# Side-chain swaps in a minibinder for an NlpC/P60 domain protein

The target, an NlpC/P60 domain-containing protein from Hyphomicrobiales: MSHWTNRYVGTPYHEFGHTFEGVHCWGLAVLVYAEELRITLPTYSGCYVSLEEQEQIAALVDGERRDPVWREVAGARTFDLVTFRRGRLETHIGIVVSPGLMLHVTADDQAKIEHYNTGKWQPRLTGTYRHVATTKRGGA

The starting design, a 94-residue minibinder: GEEEKKERIIEALIELLQFMKLEFRKILREFGLKMKDLEDEFEDFVYDKMWDFLVSFFEKAKKIDDPEELKKLLEKYKEEFRKWLREEIKKYAQ

This is the structural model for those sequences.
């Protein structure tokens, strides 16, 4: 087995999925974090709205973001999340494999590795975020 | 109180966004289209409109204390988005 990403590539898209049977973009992060890091991320059962979109809504109402477990970082490392906008909504995320390269999935597709530092995703990049528990565990 | 009202509005906004995102995929399928094949500019246009709907809903929702009135407003916004989106996808598919 050459790389940890191999088991995730090809996982089909599913609107509410967070298992190897199917994943949406956040669900893929849930699966990867559970399998590789033993970190349980919220599944938001029945929720198709991304964590970042929920934070944008909270900021609209309260004037500030709520999520204390994600910290914005300047330099990407493996397992960080990269976030992307469509219009003004930060609706999409990927999991950093290495700087500039992500594992992600979009509708009508399957989980795959793509560059996020060139091409269509580069101008959409809105941030890189690290989970506080990966700092405590040394992160991969 | 104020915190309970804020939480109701946040929950309603999340429900509205979830509805709009799911409806987008549903209507695309009705026209034989796939999300991955959309032009970036059209996708961005629809998502920007979703944000406009959220802001507009919030501006009215913050003036509502009655949860039943808030629920009626939410359903109105869902229907308005569905109608608007169907017309936009129809034009795009031509």
């Amino acid at each position: 087995m050459s790389h940890w990403t191999n088991r995730y590539v090809g996982t089909p898209y599913h609107e509410f999925g967070h298992t190897f049977e199917g994943v949406h973009c956040w669900g893929l992060a849930v699966l990867v974090y559970a399998e590789e890091l033993r970190i349980t991320l919220p599944t938001y059962s029945g929720c198709y709205v991304s964590l970042e979109e929920q934070e944008q809504i909270a900021a609209l109402v309260d004037g500030e973001r709520r999520d204390p477990v994600w910290r914005e970082v300047a330099g990407a490392r493996t397992f960080d999340l990269v976030t992307f906008r469509r219009g003004r909504l930060e609706t999409h995320i990927g999991i950093v494999v290495s700087p500039g390269l992500m594992l992600h999935v979009t509708a009508d597709d399957q989980a795959k590795i793509e560059h996020y530092n060139t091409g269509k995703w580069q101008p959409r990049l809105t941030g890189t975020y690290r989970h506080v528990a990966t700092t405590k565990r040394g992160g991969a | 109180g104020e915190e309970e009202k804020k939480e109701r509005i946040i929950e309603a906004l999340i429900e509205l966004l979830q509805f709009m995102k799911l409806e987008f995929r549903k209507i695309l399928r009705e026209f034989g289209l796939k999300m991955k094949d959309l032009e970036d500019e059209f996708e961005d246009f629809v998502y920007d409109k979703m944000w406009d709907f959220l802001v507009s809903f919030f501006e009215k929702a913050k003036k509502i204390d009655d949860p039943e009135e808030l629920k009626k407003l939410l359903e109105k916004y869902k229907e308005e988005f569905r109608k608007w989106l169907r017309e936009e996808i129809k034009k795009y598919a031509q």

The binder's first helix lay along a greasy target surface that included Val49, Ile57 and Val61, with acidic residues nearby. A connecting loop passed the target's Asp108, and the second helix faced the target's Leu89 and a basic patch formed by Arg86, Arg88, Lys120 and Arg124. Every structure and outcome here came from computational prediction, and none was measured in a laboratory.

## 1. Binder positions 17 and 36

Asparagine in place of both Leu17 and Lys36 was likely a setback relative to the starting design. Leu17 had nestled against the target's Val49, Glu53, Ile57 and Leu89, whereas asparagine reached only Ile57. Position 36 also left the target's Asp108. A small polar group probably suited the greasy surface poorly, though either swap could have contributed.

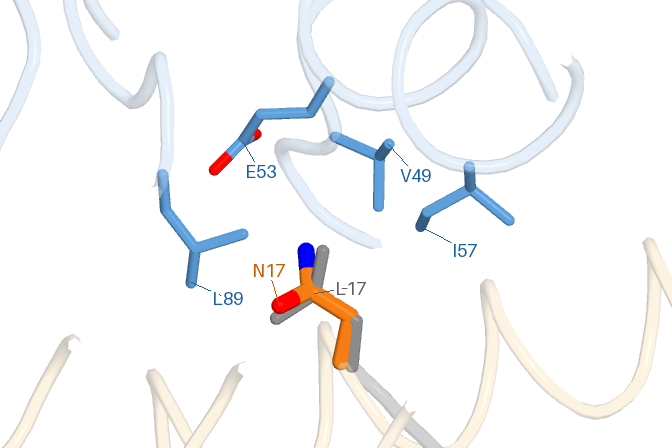
Asparagine (orange) in place of Leu17 (gray), with the target's Val49, Glu53, Ile57 and Leu89 in blue. In every panel, a dashed line is a polar contact in that particular model; only those that persist from model to model count as bonds in the text.

## 2. Binder positions 47 and 55

With arginine in place of Tyr47 and proline in place of Val55, predicted binding was weaker than for the running best. The tyrosine had spanned the target's Arg86, Leu89 and Thr91, but arginine met only Arg86, a like charge. Proline gained contact with the target's Leu60, yet may have strained the helix.

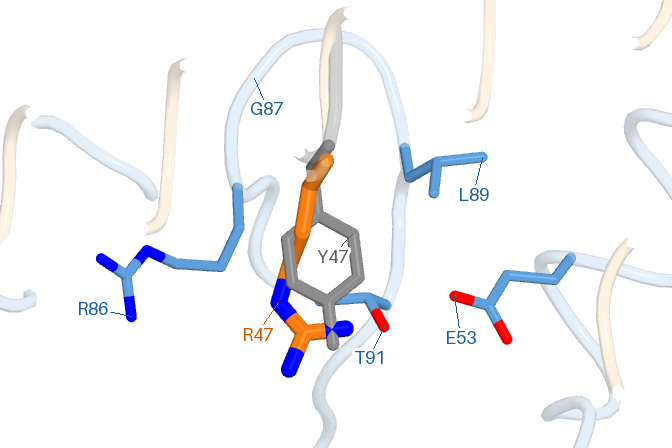
Arginine in place of Tyr47, near the target's Arg86, Leu89 and Thr91.

## 3. Binder position 38

For the mutant with isoleucine in place of Leu38, expected binding was on par with the running best's, so the swap was not kept. Neither side chain made lasting contact with the target from this loop position.

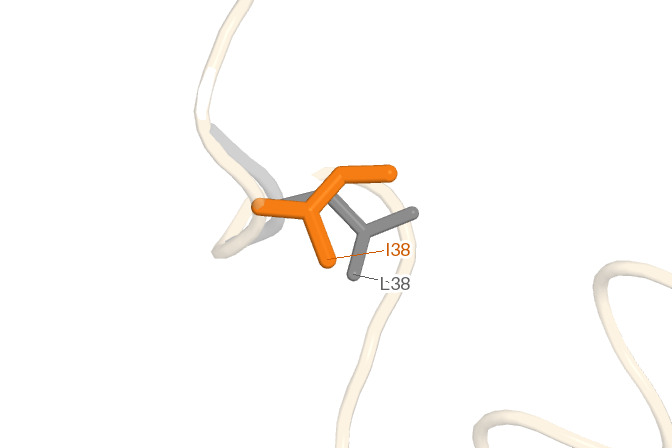
Isoleucine in place of Leu38, with no target residue near enough to show.

## 4. Binder position 13

Following the swap to phenylalanine in place of Leu13, the modelled complex was much less stable. The ring still touched the target's Ile57, but the binder's Ile14 and Leu17 both lost hold of that residue. The extra bulk seemingly displaced its neighbours.

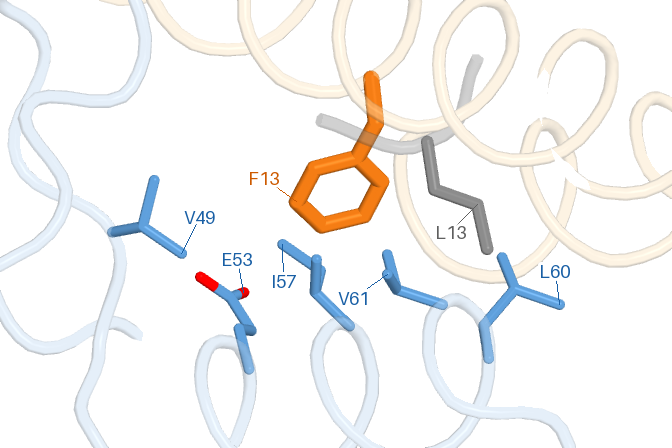
Phenylalanine in place of Leu13, near the target's Ile57, Leu60 and Val61.

## 5. Binder positions 10 and 29

Grafting arginine in place of Ile10 and histidine in place of Arg29 onto the running best improved its predicted grip. Position 10 traded contact with the target's Val61 for a salt bridge to Asp62, taking over from the binder's Lys6, despite the target's positive Arg66 nearby. Position 29 gave up a salt bridge to the target's Glu15 and hydrogen-bonded to Asp108 instead. Their separate contributions were unknown, and both swaps were carried forward.

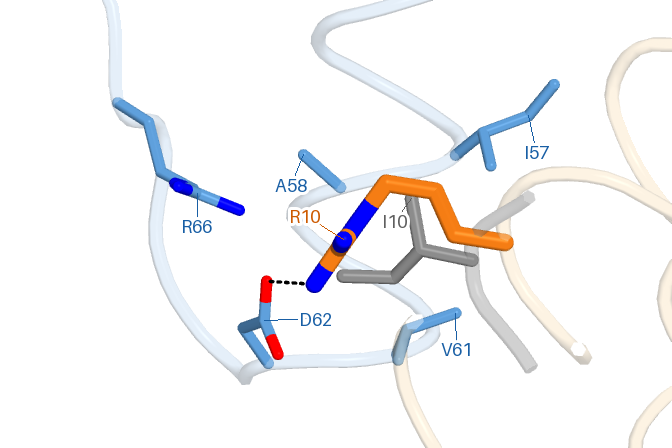
Arginine in place of Ile10, near the target's Val61, Asp62 and Arg66.

## 6. Binder positions 21 and 44

Due to phenylalanine in place of Lys21 and proline in place of Asp44, the computed interaction was severely undermined. The ring touched more target residues, but could not reproduce lysine's salt bridge to the target's Glu53 or its hydrogen bond to the Tyr48 backbone. Proline likewise lost aspartate's links to the target's Arg124 and Gly87 backbone, and it tends to disrupt helices.

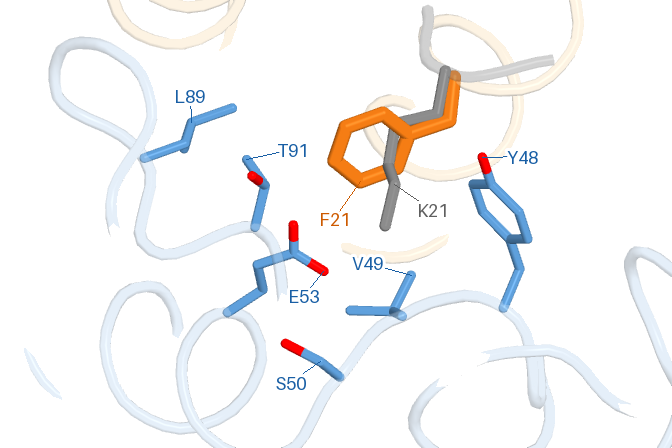
Phenylalanine in place of Lys21, near the target's Tyr48, Glu53, Leu89 and Thr91.

## 7. Binder positions 14 and 34

Phenylalanine in place of Ile14, together with leucine in place of Lys34, was likely an improvement. Isoleucine had touched the target's Val49 and Ile57, while the ring lay against Gln54 and Ile57. Leucine stayed against the target's Asp108, as lysine had. Position 14 apparently had room for a ring, though neither swap was tested alone. This mutant became the running best.

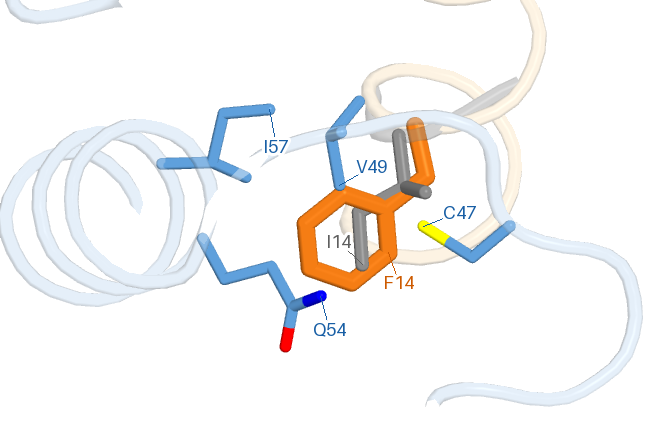
Phenylalanine in place of Ile14, near the target's Val49, Gln54 and Ile57.

## 8. Binder position 48

With asparagine in place of Asp48, predicted binding was about the same as for the running best, which was retained. The salt bridge to the target's Arg88 became a neutral hydrogen bond, and the bonds involving backbone atoms survived. Shape and hydrogen bonding therefore seemed to matter more here than negative charge.

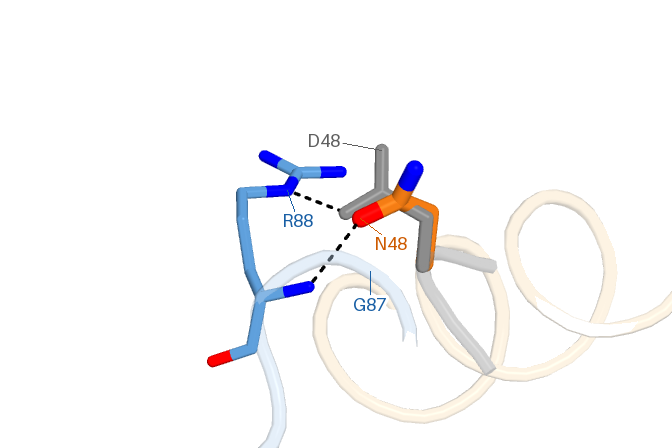
Asparagine in place of Asp48, beside the target's Gly87 and Arg88.

## 9. Binder positions 9 and 44

For the mutant with glutamine in place of Ile9 and serine in place of Asp44, expected binding was far weaker than the running best's. Position 9 only grazed the target's Val61 before and after. Short, neutral serine lost the salt bridge to the target's Arg124 and the packing against Arg86, making it the likelier cause.

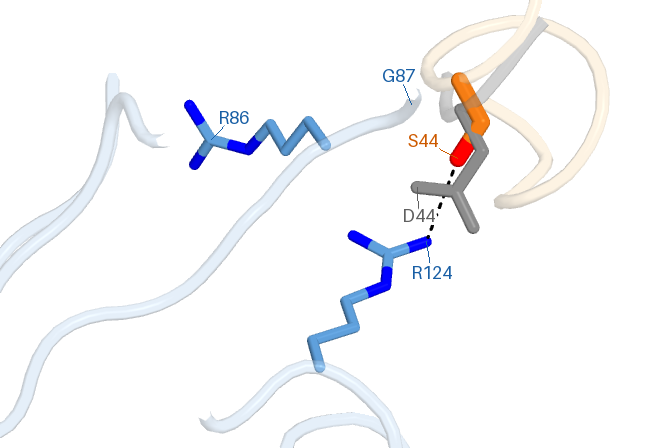
Serine in place of Asp44, near the target's Arg86, Gly87 and Arg124.

## 10. Binder positions 10 and 48

Following the swaps to glycine in place of Arg10 and lysine in place of Asp48, the modelled complex was far less stable. Glycine removed the salt bridge to the target's Asp62. Lysine lost all of aspartate's hold on the target's Gly87 and Arg88, plausibly through repulsion by the arginine.

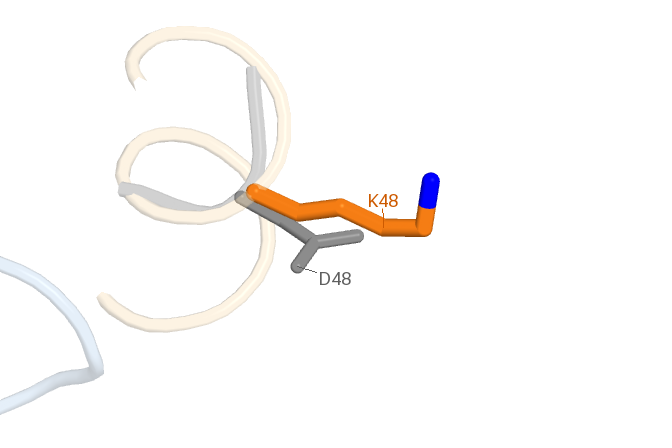
Lysine in place of Asp48, with the old binder overlaid on the new pose and no target residue near enough to show.

## 11. Binder positions 21 and 43

Grafting glutamate in place of Lys21 and phenylalanine in place of Glu43 onto the running best loosened its predicted grip. Position 21 now set a negative charge beside the target's Glu53, formerly its salt-bridge partner. Phenylalanine still leaned on the target's Arg86 but could not pair with its charge or Arg124's.

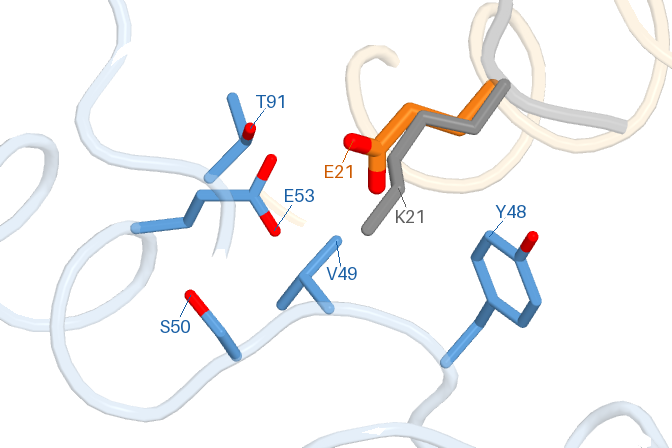
Glutamate in place of Lys21, near the target's Tyr48 and Glu53.

## 12. Binder position 52

Due to proline in place of Asp52, the computed interaction was greatly undermined. The salt bridge to the target's Arg88 vanished and the binder shifted, with its Lys21 and Arg25 losing contacts over on the first helix. Proline lacks a backbone amide hydrogen, so helix distortion may have mattered as much as the missing charge.

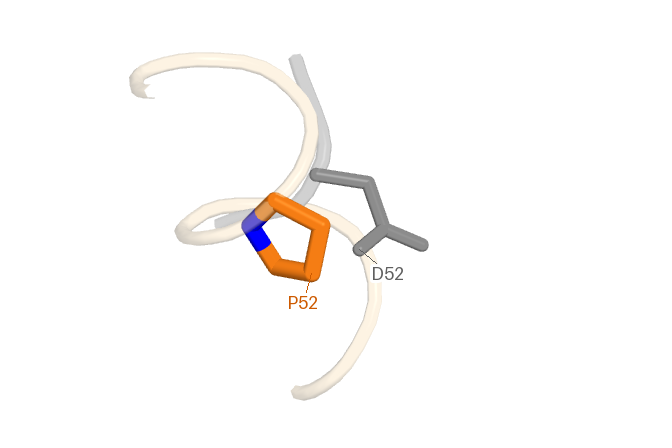
Proline in place of Asp52, with the old binder overlaid on the new pose and no target residue near enough to show.

## 13. Binder position 39

Serine in place of Glu39 was likely a setback. Neither residue held on to the target from this loop position, so the contacts offered no explanation.

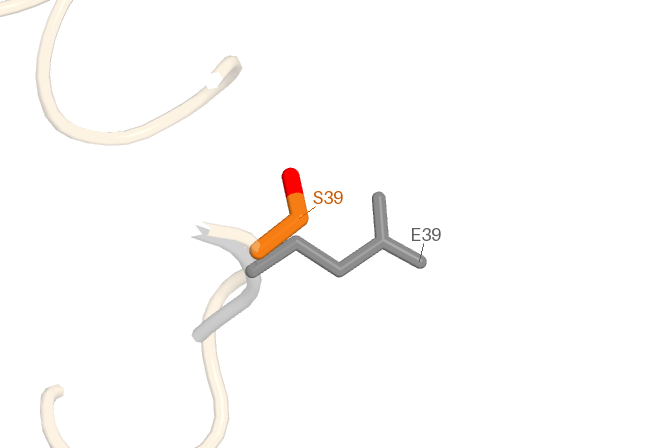
Serine in place of Glu39, with no target residue near enough to show.

## 14. Binder positions 10 and 17

With serine in place of Arg10 and lysine in place of Leu17, predicted binding was much weaker than for the running best. Serine lost the salt bridge to the target's Asp62. Lysine found the target's Gln56 and Leu89 but abandoned Val49, Glu53 and Ile57. As with asparagine earlier, a polar residue seemed ill suited to position 17.

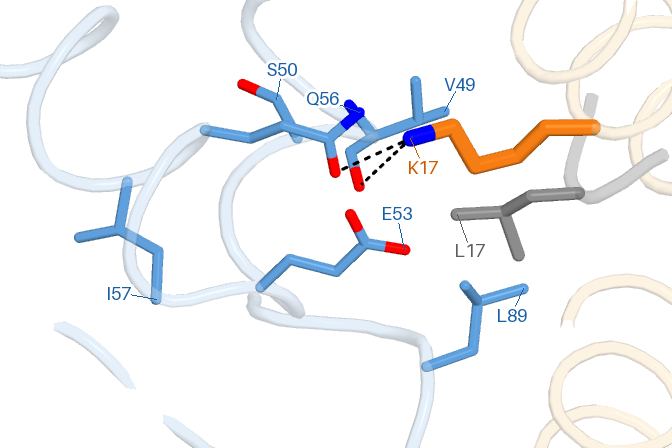
Lysine in place of Leu17, near the target's Val49, Glu53, Gln56, Ile57 and Leu89.

## 15. Binder positions 40 and 44

For the mutant with threonine in place of Asp40 and methionine in place of Asp44, expected binding fell far below the running best's. The aspartates had paired with the target's Lys120 and Arg124, respectively. Threonine made no lasting contact and methionine only rested on the target's Gly87, suggesting that the basic patch needed acidic partners.

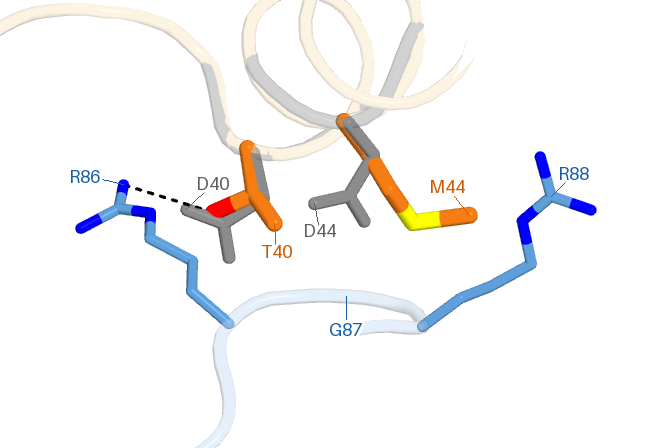
Methionine in place of Asp44 and threonine in place of Asp40, with the old binder overlaid on the new pose, near the target's Arg86, Gly87 and Arg88.

## 16. Binder positions 43 and 54

Following the swaps to leucine in place of Glu43 and isoleucine in place of Leu54, the modelled complex was less stable. Position 54 hardly reached the target either way. Leucine, like phenylalanine before it, touched the target's Arg86 but lost the salt bridges to Arg86 and Arg124. The binder's Asp40 and Asp44 paired with Arg86 instead, apparently without making up the loss.

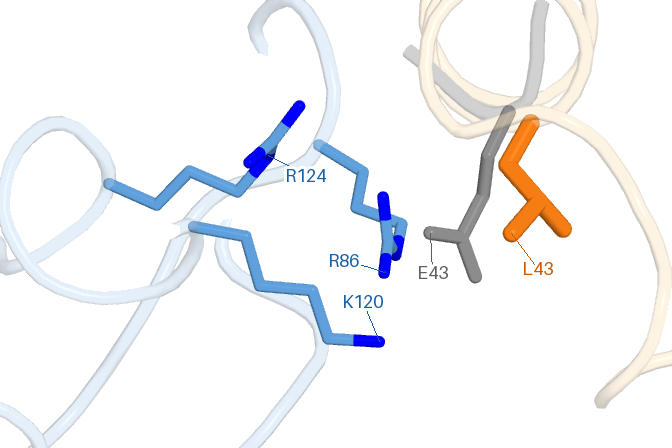
Leucine in place of Glu43, near the target's Arg86, Lys120 and Arg124.

## 17. Binder positions 44 and 58

Grafting glutamine in place of Asp44 and tyrosine in place of Phe58 onto the running best sharply loosened its predicted grip. Tyrosine preserved the contacts with the target's Leu60 and Val61. Glutamine stayed against the target's Arg86 but lost the salt bridge to Arg124, and the binder's Asp48 gave up part of its hold on Arg88. Position 44 was the likelier cause.

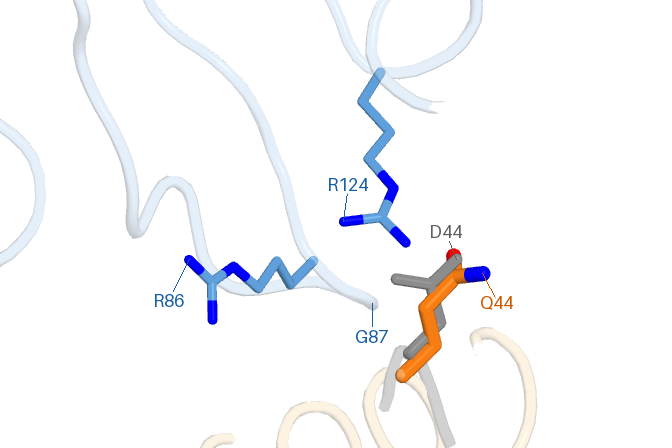
Glutamine in place of Asp44, near the target's Arg86, Gly87 and Arg124.

## 18. Binder positions 44 and 47

Due to glutamine in place of Asp44 and aspartate in place of Tyr47, the computed interaction was badly undermined. Position 44 again lost its salt bridge to the target's Arg124. Of tyrosine's target partners, Arg86, Leu89 and Thr91, aspartate kept only Leu89. An acid one helical turn away seemed to replace neither the charge nor the ring.

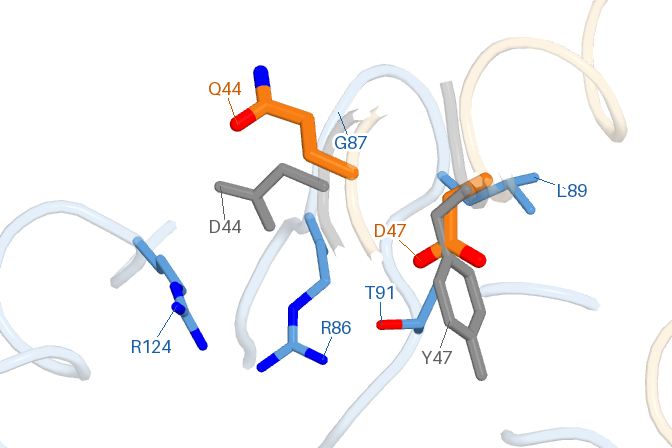
Aspartate in place of Tyr47 and glutamine in place of Asp44, near the target's Arg86, Leu89, Thr91 and Arg124.

## 19. Binder position 28

Alanine in place of Leu28 was likely an improvement, and it was kept. Neither residue had a stable target contact, but the binder's Asp40 gained a salt bridge to the target's Arg124, and Asp44 settled against Gly87. The smaller side chain may have let the helices adjust, although that explanation remained uncertain.

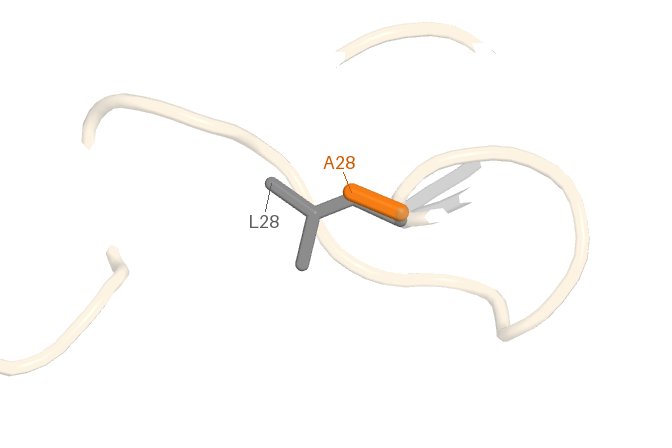
Alanine in place of Leu28, with no target residue near enough to show.

## The best design and what the target favors

The best design overall carried Arg10, Phe14, Ala28, His29 and Leu34. It was predicted to bind far better than the start, with a confidently modelled interface.

Its sequence: GEEEKKERIREALFELLQFMKLEFRKIAHEFGLLMKDLEDEFEDFVYDKMWDFLVSFFEKAKKIDDPEELKKLLEKYKEEFRKWLREEIKKYAQ

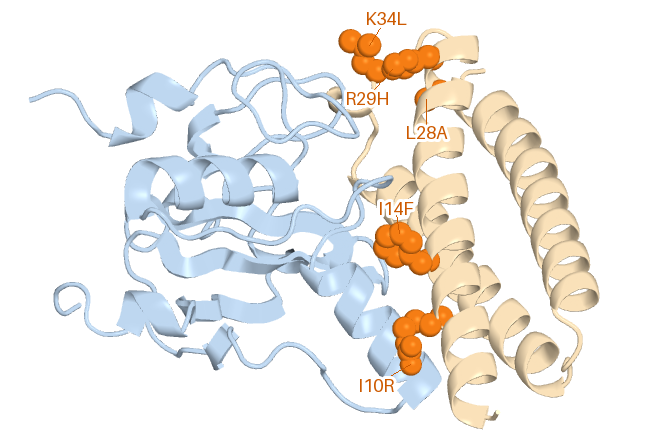
The final complex, with the target pale blue, the binder pale orange and the side chains that differ from the start as orange spheres.

On the binder's first helix, the predictions favored leucines at 13 and 17 and accommodated a ring at 14, all against the target's Ile57. Around this greasy centre they favored Arg10 facing the target's Asp62, Lys21 facing Glu53, and His29 facing Asp108.

On the second helix, they favored acids at 40, 43 and 44 opposite the target's Arg86, Lys120 and Arg124. Every mutant that replaced Asp44 fared far worse, though each also carried another swap. The binder's Tyr47 supplied a broad ring over the target's Arg86, Leu89 and Thr91. Toward the target's Arg88, the predictions accepted aspartate or asparagine at 48 and preferred aspartate to proline at 52.

They disfavored extra bulk at 13, polar residues at 17, like charges facing each other at 21 or 48, and proline in the second helix, although several of these lessons rested on paired swaps. Positions away from the target mattered too, with alanine favored over leucine at 28 and glutamate over serine at 39.